# Mutating a minibinder against a MerR family regulator

The target is a MerR family transcriptional regulator from Bacteroidota, or possibly one domain of it.

Target sequence: MKIGELSKKTGVSRDTIRFYESRGMLTEVSRPFEWNNYKDYGEQNVKRIQIIKYLQRFSFTLKECKELLDQKDANPNQCVDKNKAFKKKLAIIEKQIKELQETRDALIQLVDN

Starting minibinder: HSKKISKKELKEEIIKVMKETAKKLDKKTREEKAEDLKNEIKGMAFFEGYELTDEEVDKIMKKANKLAEEEKKKQ

This is the structural model for those sequences.
Amino acid sequence: MKIGELSKKTGVSRDTIRFYESRGMLTEVSRPFEWNNYKDYGEQNVKRIQIIKYLQRFSFTLKECKELLDQKDANPNQCVDKNKAFKKKLAIIEKQIKELQETRDALIQLVDN
Amino acid sequence: HSKKISKKELKEEIIKVMKETAKKLDKKTREEKAEDLKNEIKGMAFFEGYELTDEEVDKIMKKANKLAEEEKKKQ
Repeated sequence: MKIGELSKKTGVSRDTIRFYESRGMLTEVSRPFEWNNYKDYGEQNVKRIQIIKYLQRFSFTLKECKELLDQKDANPNQCVDKNKAFKKKLAIIEKQIKELQETRDALIQLVDN
Repeated sequence: HSKKISKKELKEEIIKVMKETAKKLDKKTREEKAEDLKNEIKGMAFFEGYELTDEEVDKIMKKANKLAEEEKKKQ
């Protein structure tokens, strides 16, 4: 499919699609014509982009998303250890909350005192 | 290696996640984001190795929005 159709099906911009492609996160991308930059994207890229959108909802970085997609590609008949990855992300988020709470408490001491 | 979540359990998990999202959004914003939210639902299912039909996705969205509204009314 063309990049515009992939963009419409997934709700992400063409620039976002090109960025995912440059990071090695898409598959089955071909150039049917050598004289132009026209690209044909395989249908599974709809699913891959939908997975990325899901993971980004929980603040997974694109690097982390790529790592999880790579695990699925390497072991297609094996479960990805979602629980391990999500517990690790939760621990990072809890640390960030604690650091923000400490910053807030410090600012409270400086405001109107 | 963990047990694979059943399709029924997956849908219930997705409904809980989407309910919490819907609680944060007014009706106009839910409508504006509807396609994005449907794509996220499909992504959650695909990650677990399931493919949901458009009808299944629409039912999940409808149930999540209904539950979100019911929880708002309990204030």

All structures here are computed, and each change in binding reflects how a structure prediction model rates the variant's interface, with nothing measured experimentally.

## N39A and G43S

The first variant pairs N39A with G43S and is predicted to impair binding severely compared with the starting design. Both positions lie in the binder's second helix. Asn39 hydrogen bonds to the target's Gln50 and to the backbone of its Thr10, while Gly43 just grazes the target's Gln50, Ile51 and Tyr54.

Alanine cannot make those side-chain hydrogen bonds, and serine adds atoms where space may be tight. Either could be responsible, and the variant has no reliable bound position to inspect. The starting design remains the current lead.

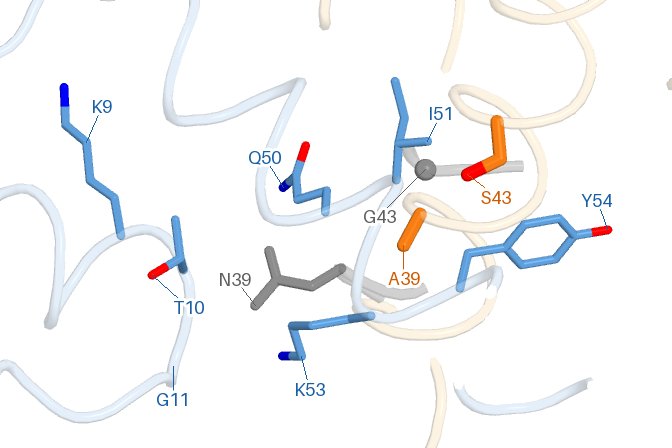
N39A and G43S near target Thr10, Gln50, Ile51 and Tyr54, with old side chains in gray, new ones in orange and target residues in blue. In every panel, a dashed line is a polar contact in that particular model; the description keeps to bonds found in a majority of the models.

## H1Y and G43V

With H1Y and G43V, computed binding goes down sharply. The binder's His1, in the loop at the start of the chain, has no consistent contact with the target, so suspicion falls on Gly43. Glycine lets a helix lie very close to another surface, and a branched valine could push the two apart. That remains an inference, since two residues change and the resulting complex is uncertain.

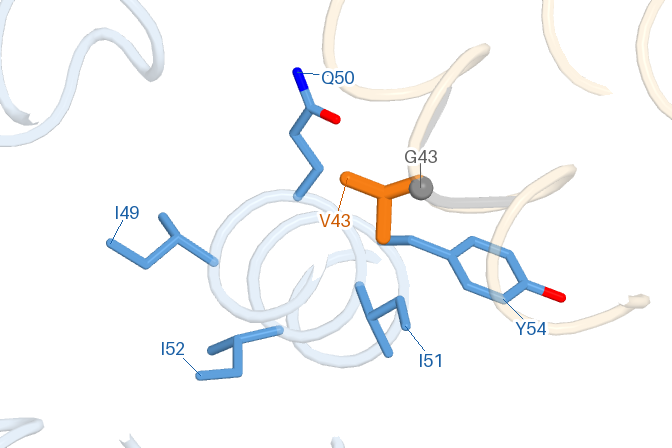
G43V beside target Gln50, Ile51 and Tyr54.

## D36Y and F47W

Combining D36Y and F47W is predicted to destabilize the complex greatly. In the second helix of the current lead, Asp36 forms a salt bridge with target Lys53. The binder's Phe47 nestles among the target's Ile51, Tyr54, Leu55, Leu68, Lys72 and Lys82, and its backbone hydrogen bonds to that same Lys72.

Tyrosine gives up the negative charge, and tryptophan may be too large for the space phenylalanine fills. With no dependable placement for this variant, the two effects cannot be separated.

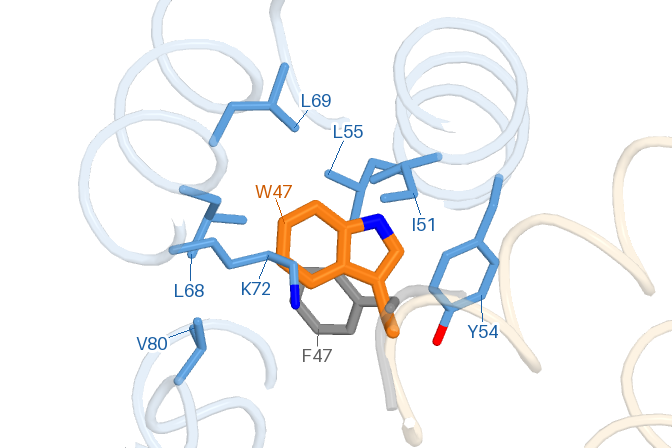
F47W among target Ile51, Tyr54, Leu55, Leu68 and Lys72.

## E51L

On its own, E51L is predicted to diminish binding substantially. Glu51 sits in the loop after the binder's second helix and makes a salt bridge with target Lys47. Leucine offers that lysine no charge to pair with, and the binder no longer docks convincingly. The result suggests that this charge pair matters even though it comes from a loop.

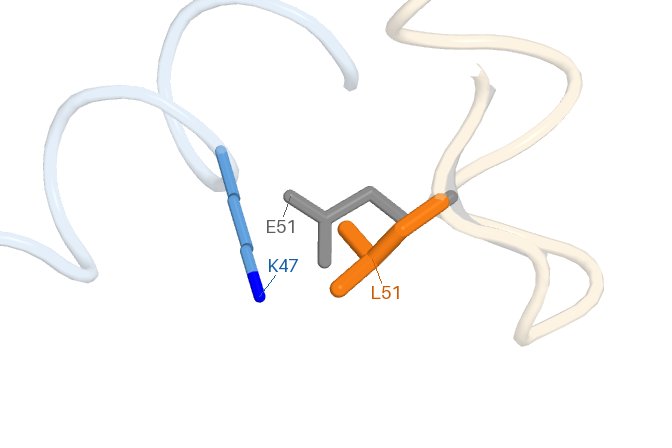
E51L next to target Lys47.

## G43Y

Computed binding goes down steeply with G43Y. The binder's glycine, which only brushes target Gln50, Ile51 and Tyr54, gives way to a large aromatic residue, and no trustworthy complex emerges. This time the loss belongs to position 43 alone. Together with the serine and valine variants, it suggests that the helix passes too close to the target here to fit a side chain.

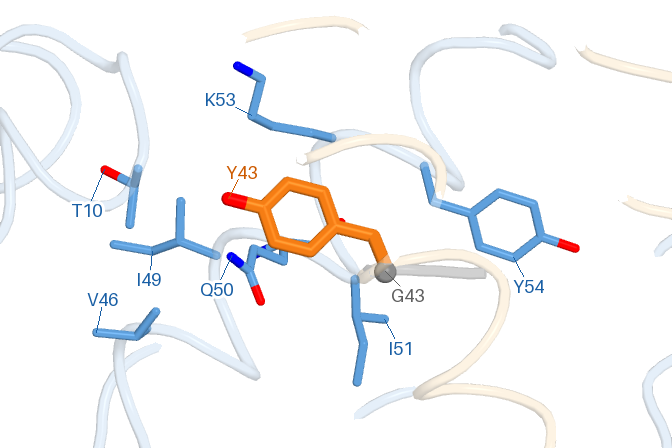
G43Y with target Gln50, Ile51, Lys53 and Tyr54 around it.

## F46L

The F46L mutation is predicted to improve binding. Phe46, in the binder's second helix, rests against the target's Lys47, Gln50 and Ile51, and leucine keeps the same partners, so the contacts alone do not explain the gain. Perhaps a smaller side chain fits more comfortably against the isoleucine and the carbon stretches of its two polar neighbors. This variant becomes the current lead, and Leu46 is carried forward.

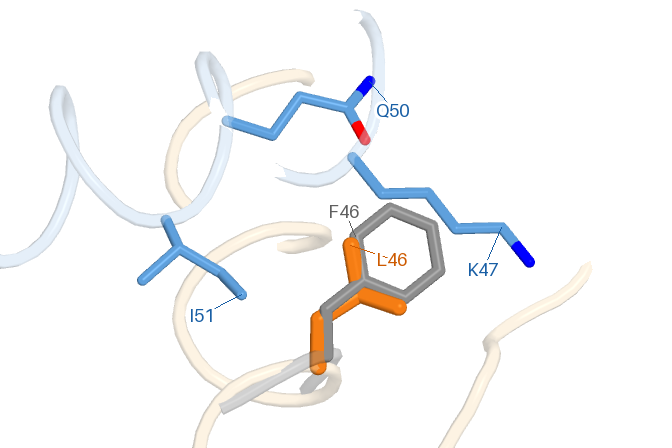
F46L against target Lys47, Gln50 and Ile51.

## T21E and L46E

Adding T21E and L46E to the new lead is predicted to impair binding heavily. Thr21, in the binder's first helix, lies against target Arg57 and hydrogen bonds to it, while Leu46 covers target Lys47, Gln50 and Ile51.

Each glutamate has a positive residue nearby, yet the binder finds no convincing position. A salt bridge needs suitable geometry, and partly burying a charge means stripping away water. Either mutation could be paying that price, and neither is kept.

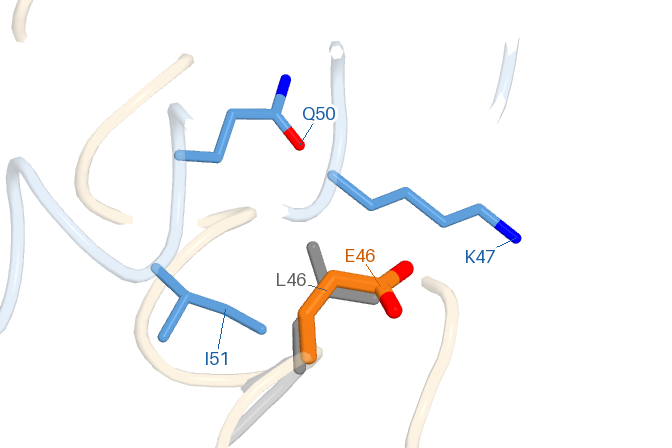
L46E facing target Lys47, Gln50 and Ile51.

## L37K

The L37K variant is predicted to destabilize the complex markedly. Leu37, in the binder's second helix, has only glancing contact with target Arg57, so little direct packing is at stake. Lysine may repel that arginine, or it may disturb the binder's own helix packing. The modelled complex is too uncertain to tell which.

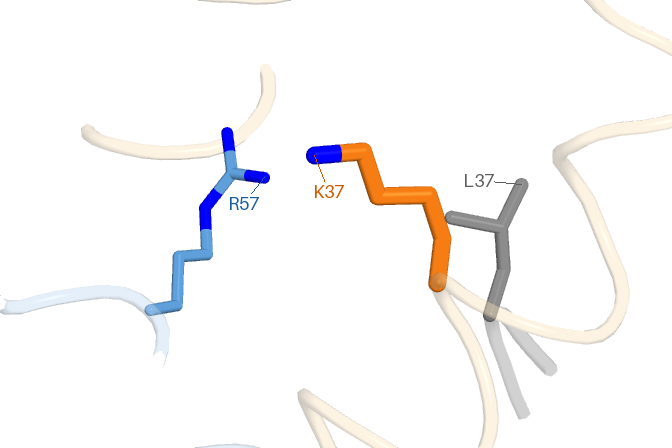
L37K near target Arg57.

## E40Q

With E40Q, computed binding goes down a long way. Glu40 reaches from the binder's second helix to form a salt bridge with target Arg57. Glutamine is nearly the same size and can still hydrogen bond, but it is neutral, and the variant lacks a well-defined binding position. Because the shape changes so little, the negative charge is probably what counts.

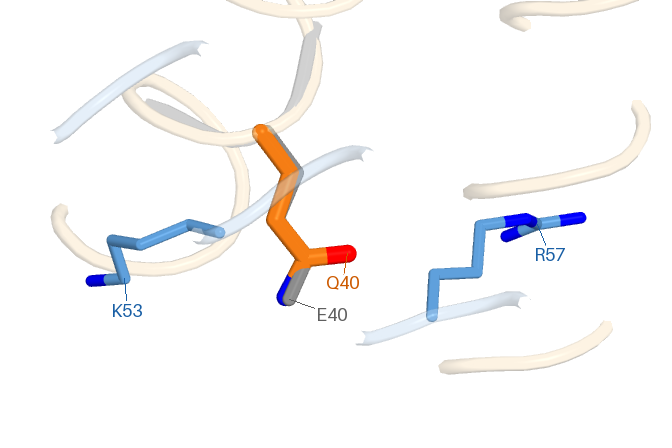
E40Q alongside target Lys53 and Arg57.

## E40W

At the same position, E40W is predicted to diminish binding drastically. Tryptophan cannot keep the salt bridge to target Arg57. An aromatic ring can in principle stack against arginine, but no credible arrangement appears here. Both a close mimic and a bulky replacement fall short of the binder's Glu40, which again points to its charge.

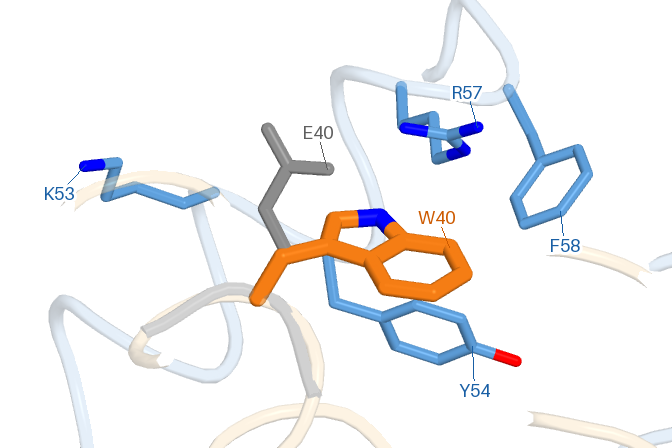
W at binder position 40, from the E40W mutation, near target Lys53, Tyr54, Arg57 and Phe58.

## M44F

The M44F mutation leaves computed binding essentially unchanged. Met44, in the binder's second helix, leans on target Tyr54, and phenylalanine does likewise, suggesting that either hydrophobic side chain can serve.

Elsewhere, the binder's Glu48 gains packing against target Lys82, while its Glu13 loses a salt bridge to that lysine and its Phe47 loses touch with target Leu68. The exchange brings no net benefit, so the current lead keeps Met44.

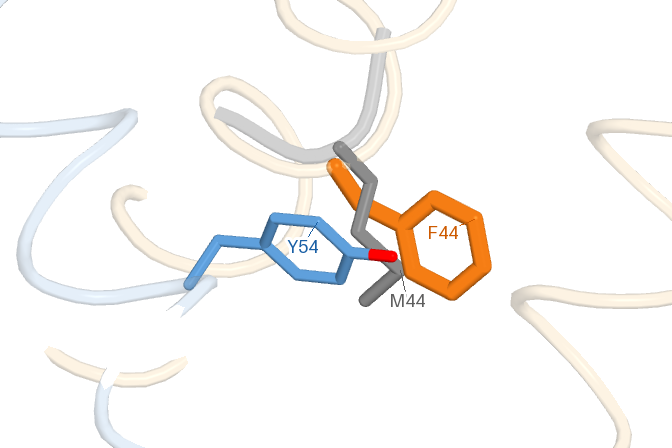
M44F against target Tyr54.

## N39E

Introducing N39E is predicted to impair binding severely. The amide of binder Asn39 can both donate and accept hydrogen bonds, which suits its partners, target Gln50 and the backbone of target Thr10. Glutamate is longer, charged and unable to donate. Any of those differences could spoil the fit, though the variant cannot be placed reliably enough to show how.

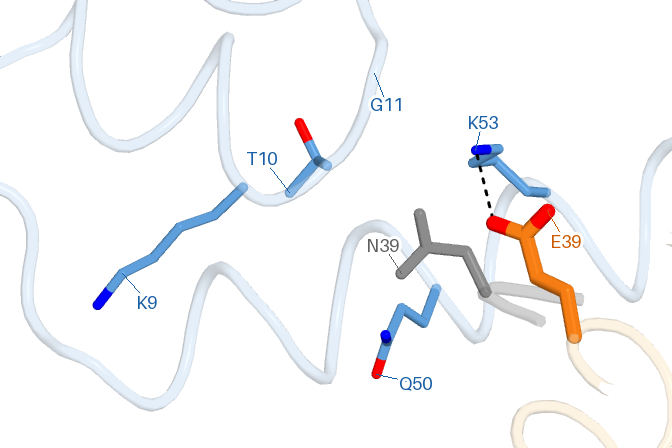
N39E near target Thr10, Gln50 and Lys53.

## D36F and M44Y

Together, D36F and M44Y are predicted to destabilize the complex greatly. The first removes the binder's charged partner for target Lys53. The second puts a ring with a hydroxyl where methionine meets target Tyr54. No clear binding arrangement results.

Position 44 already tolerates phenylalanine, and both variants lacking Asp36 fare badly, so the lost salt bridge is the likelier cause. Still, Asp36 is never changed alone, and the tyrosine hydroxyl could contribute.

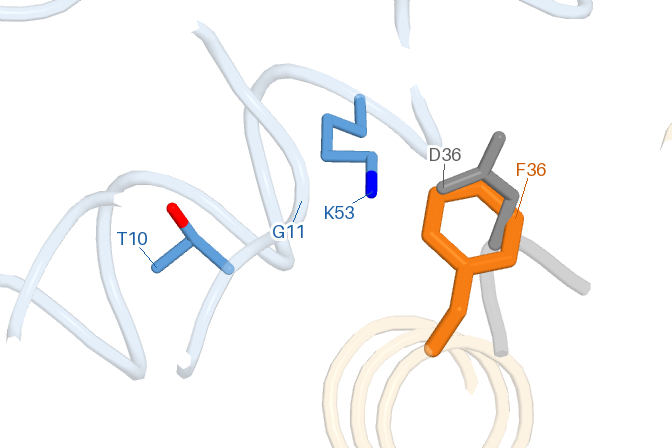
D36F beside target Thr10, Gly11 and Lys53.

## L46S

Computed binding holds about level with L46S. Serine at binder position 46 still touches target Ile51 but no longer packs against target Lys47 or Gln50, and the binder's Phe47 loses its contact with target Leu68.

Extensive hydrophobic packing at position 46 therefore seems dispensable. That fits the idea that the earlier gain from leucine comes from shedding bulk. With no advantage for serine, Leu46 stays.

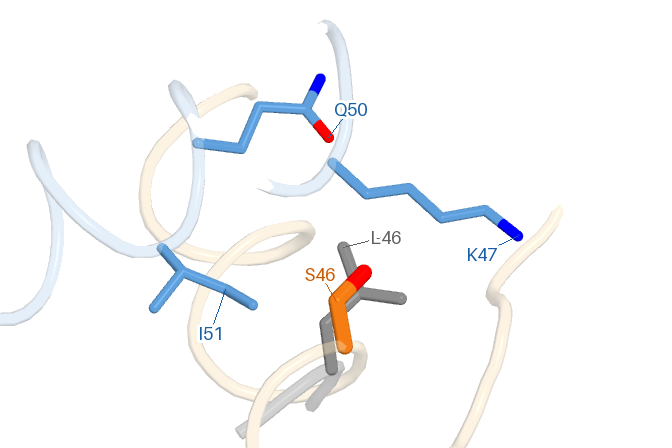
L46S next to target Lys47, Gln50 and Ile51.

## L46E

As a single mutation, L46E is predicted to diminish binding sharply. Where binder Leu46 lies across target Lys47, Gln50 and Ile51, glutamate yields no dependable complex. Since polar serine is tolerated, the likely problem is a charge pressed against the nonpolar isoleucine. This mutation would be enough to account for the earlier loss with T21E and L46E, leaving the effect of T21E unknown.

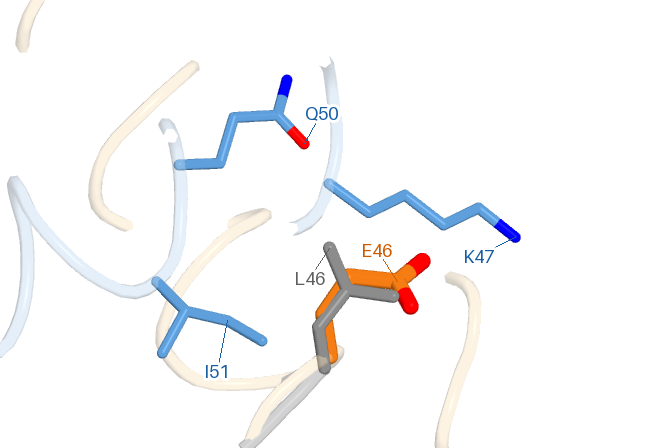
L46E beside target Lys47, Gln50 and Ile51.

## E35F and L37Y

The pairing of E35F and L37Y is predicted to boost binding. Both lie in the binder's second helix. Glu35 has no lasting target contact, whereas Phe35 settles against target Gly11, where the lack of a side chain can leave backbone open to a flat ring. Tyr37, like the leucine before it, only skims target Arg57. Meanwhile, binder Asn39 loses its hydrogen bond to the backbone of target Thr10.

The new packing is a plausible source of the gain, but neither mutation is tested alone. Both become part of the current lead.

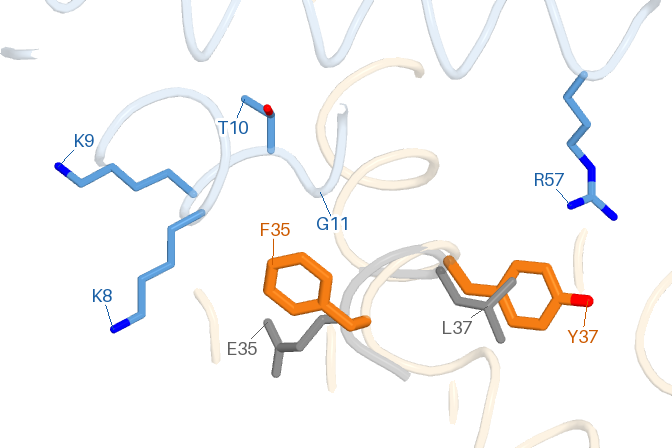
E35F and L37Y with target Thr10, Gly11 and Arg57.

## S2P and G49N

With S2P and G49N, computed binding goes up. Near the start of the binder, Ser2 makes only faint contact with target Cys79 and Asp81, while Pro2 packs against that aspartate. In the loop after the second helix, Gly49 has no steady partner, but Asn49 hydrogen bonds to target Lys72 and the backbone of target Gln78. The backbone of binder Leu46 also gains a hydrogen bond to Lys72.

Proline's rigid ring and asparagine's amide may both help secure these loops against the target, though their shares are unknown. This variant takes over as the current lead.

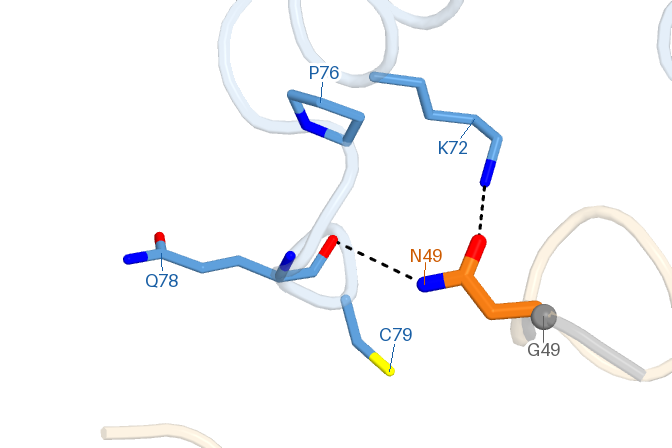
G49N among target Lys72, Pro76, Gln78 and Cys79.

## N39Y and N49G

The combination of N39Y and N49G is predicted to impair binding substantially. Binder Tyr39 hydrogen bonds to the backbones of target Lys8 and Lys9 and packs against target Lys9, Thr10 and Gln50. It gives up asparagine's hydrogen bond to Gln50 and its contact with target Lys53.

Restoring Gly49 removes the hydrogen bonds to target Lys72 and Gln78. The binder also loses the Leu46 backbone bond to Lys72, along with packing from its Glu40 to target Lys53 and from its Phe47 to target Leu68. The new contacts apparently cannot offset these losses, which could stem from either mutation. Neither is kept.

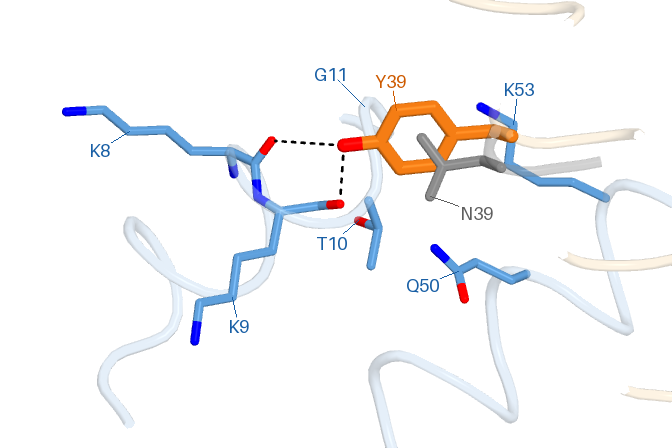
N39Y near target Lys8, Lys9, Thr10 and Gln50.

## The design with S2P, E35F, L37Y, F46L and G49N

The best design overall carries S2P, E35F, L37Y, F46L and G49N. Together they are predicted to improve binding greatly over the start, and the interface is modelled with confidence.

Final sequence: HPKKISKKELKEEIIKVMKETAKKLDKKTREEKAFDYKNEIKGMALFENYELTDEEVDKIMKKANKLAEEEKKKQ

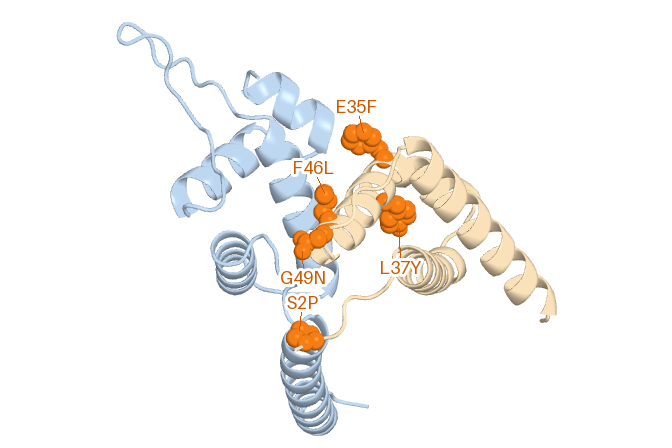
The whole final complex, with the target in pale blue, the binder in pale orange and the side chains that differ from the start as orange spheres.

## What this target wants from a binder

The predictions favor acidic side chains placed to meet the target's positive charges. Binder Glu40 pairs with target Arg57, and binder Glu51 with target Lys47, and replacing either alone sharply lowers computed binding. Binder Asp36 pairs with target Lys53 and probably matters too. The binder's Glu13 and Glu48 both reach target Lys82, though neither is tested by mutation.

Along the binder's second helix, the predictions favor a close fit. Phe47 sits in a largely hydrophobic patch around target Tyr54, Leu55 and Leu68. Position 43 does best as glycine, and position 39 as asparagine, hydrogen bonded to target Gln50. Position 44 accepts methionine or phenylalanine, while position 46 prefers an uncharged side chain smaller than phenylalanine, such as leucine or serine.

Around that core, predicted gains come from positions that start with little or no contact: Phe35 together with Tyr37, and Pro2 together with the hydrogen-bonding Asn49. The predictions argue against adding bulk at position 43, replacing Asn39, neutralizing Glu40 or Glu51, putting lysine at position 37, or putting glutamate at position 46, even with a target lysine close by.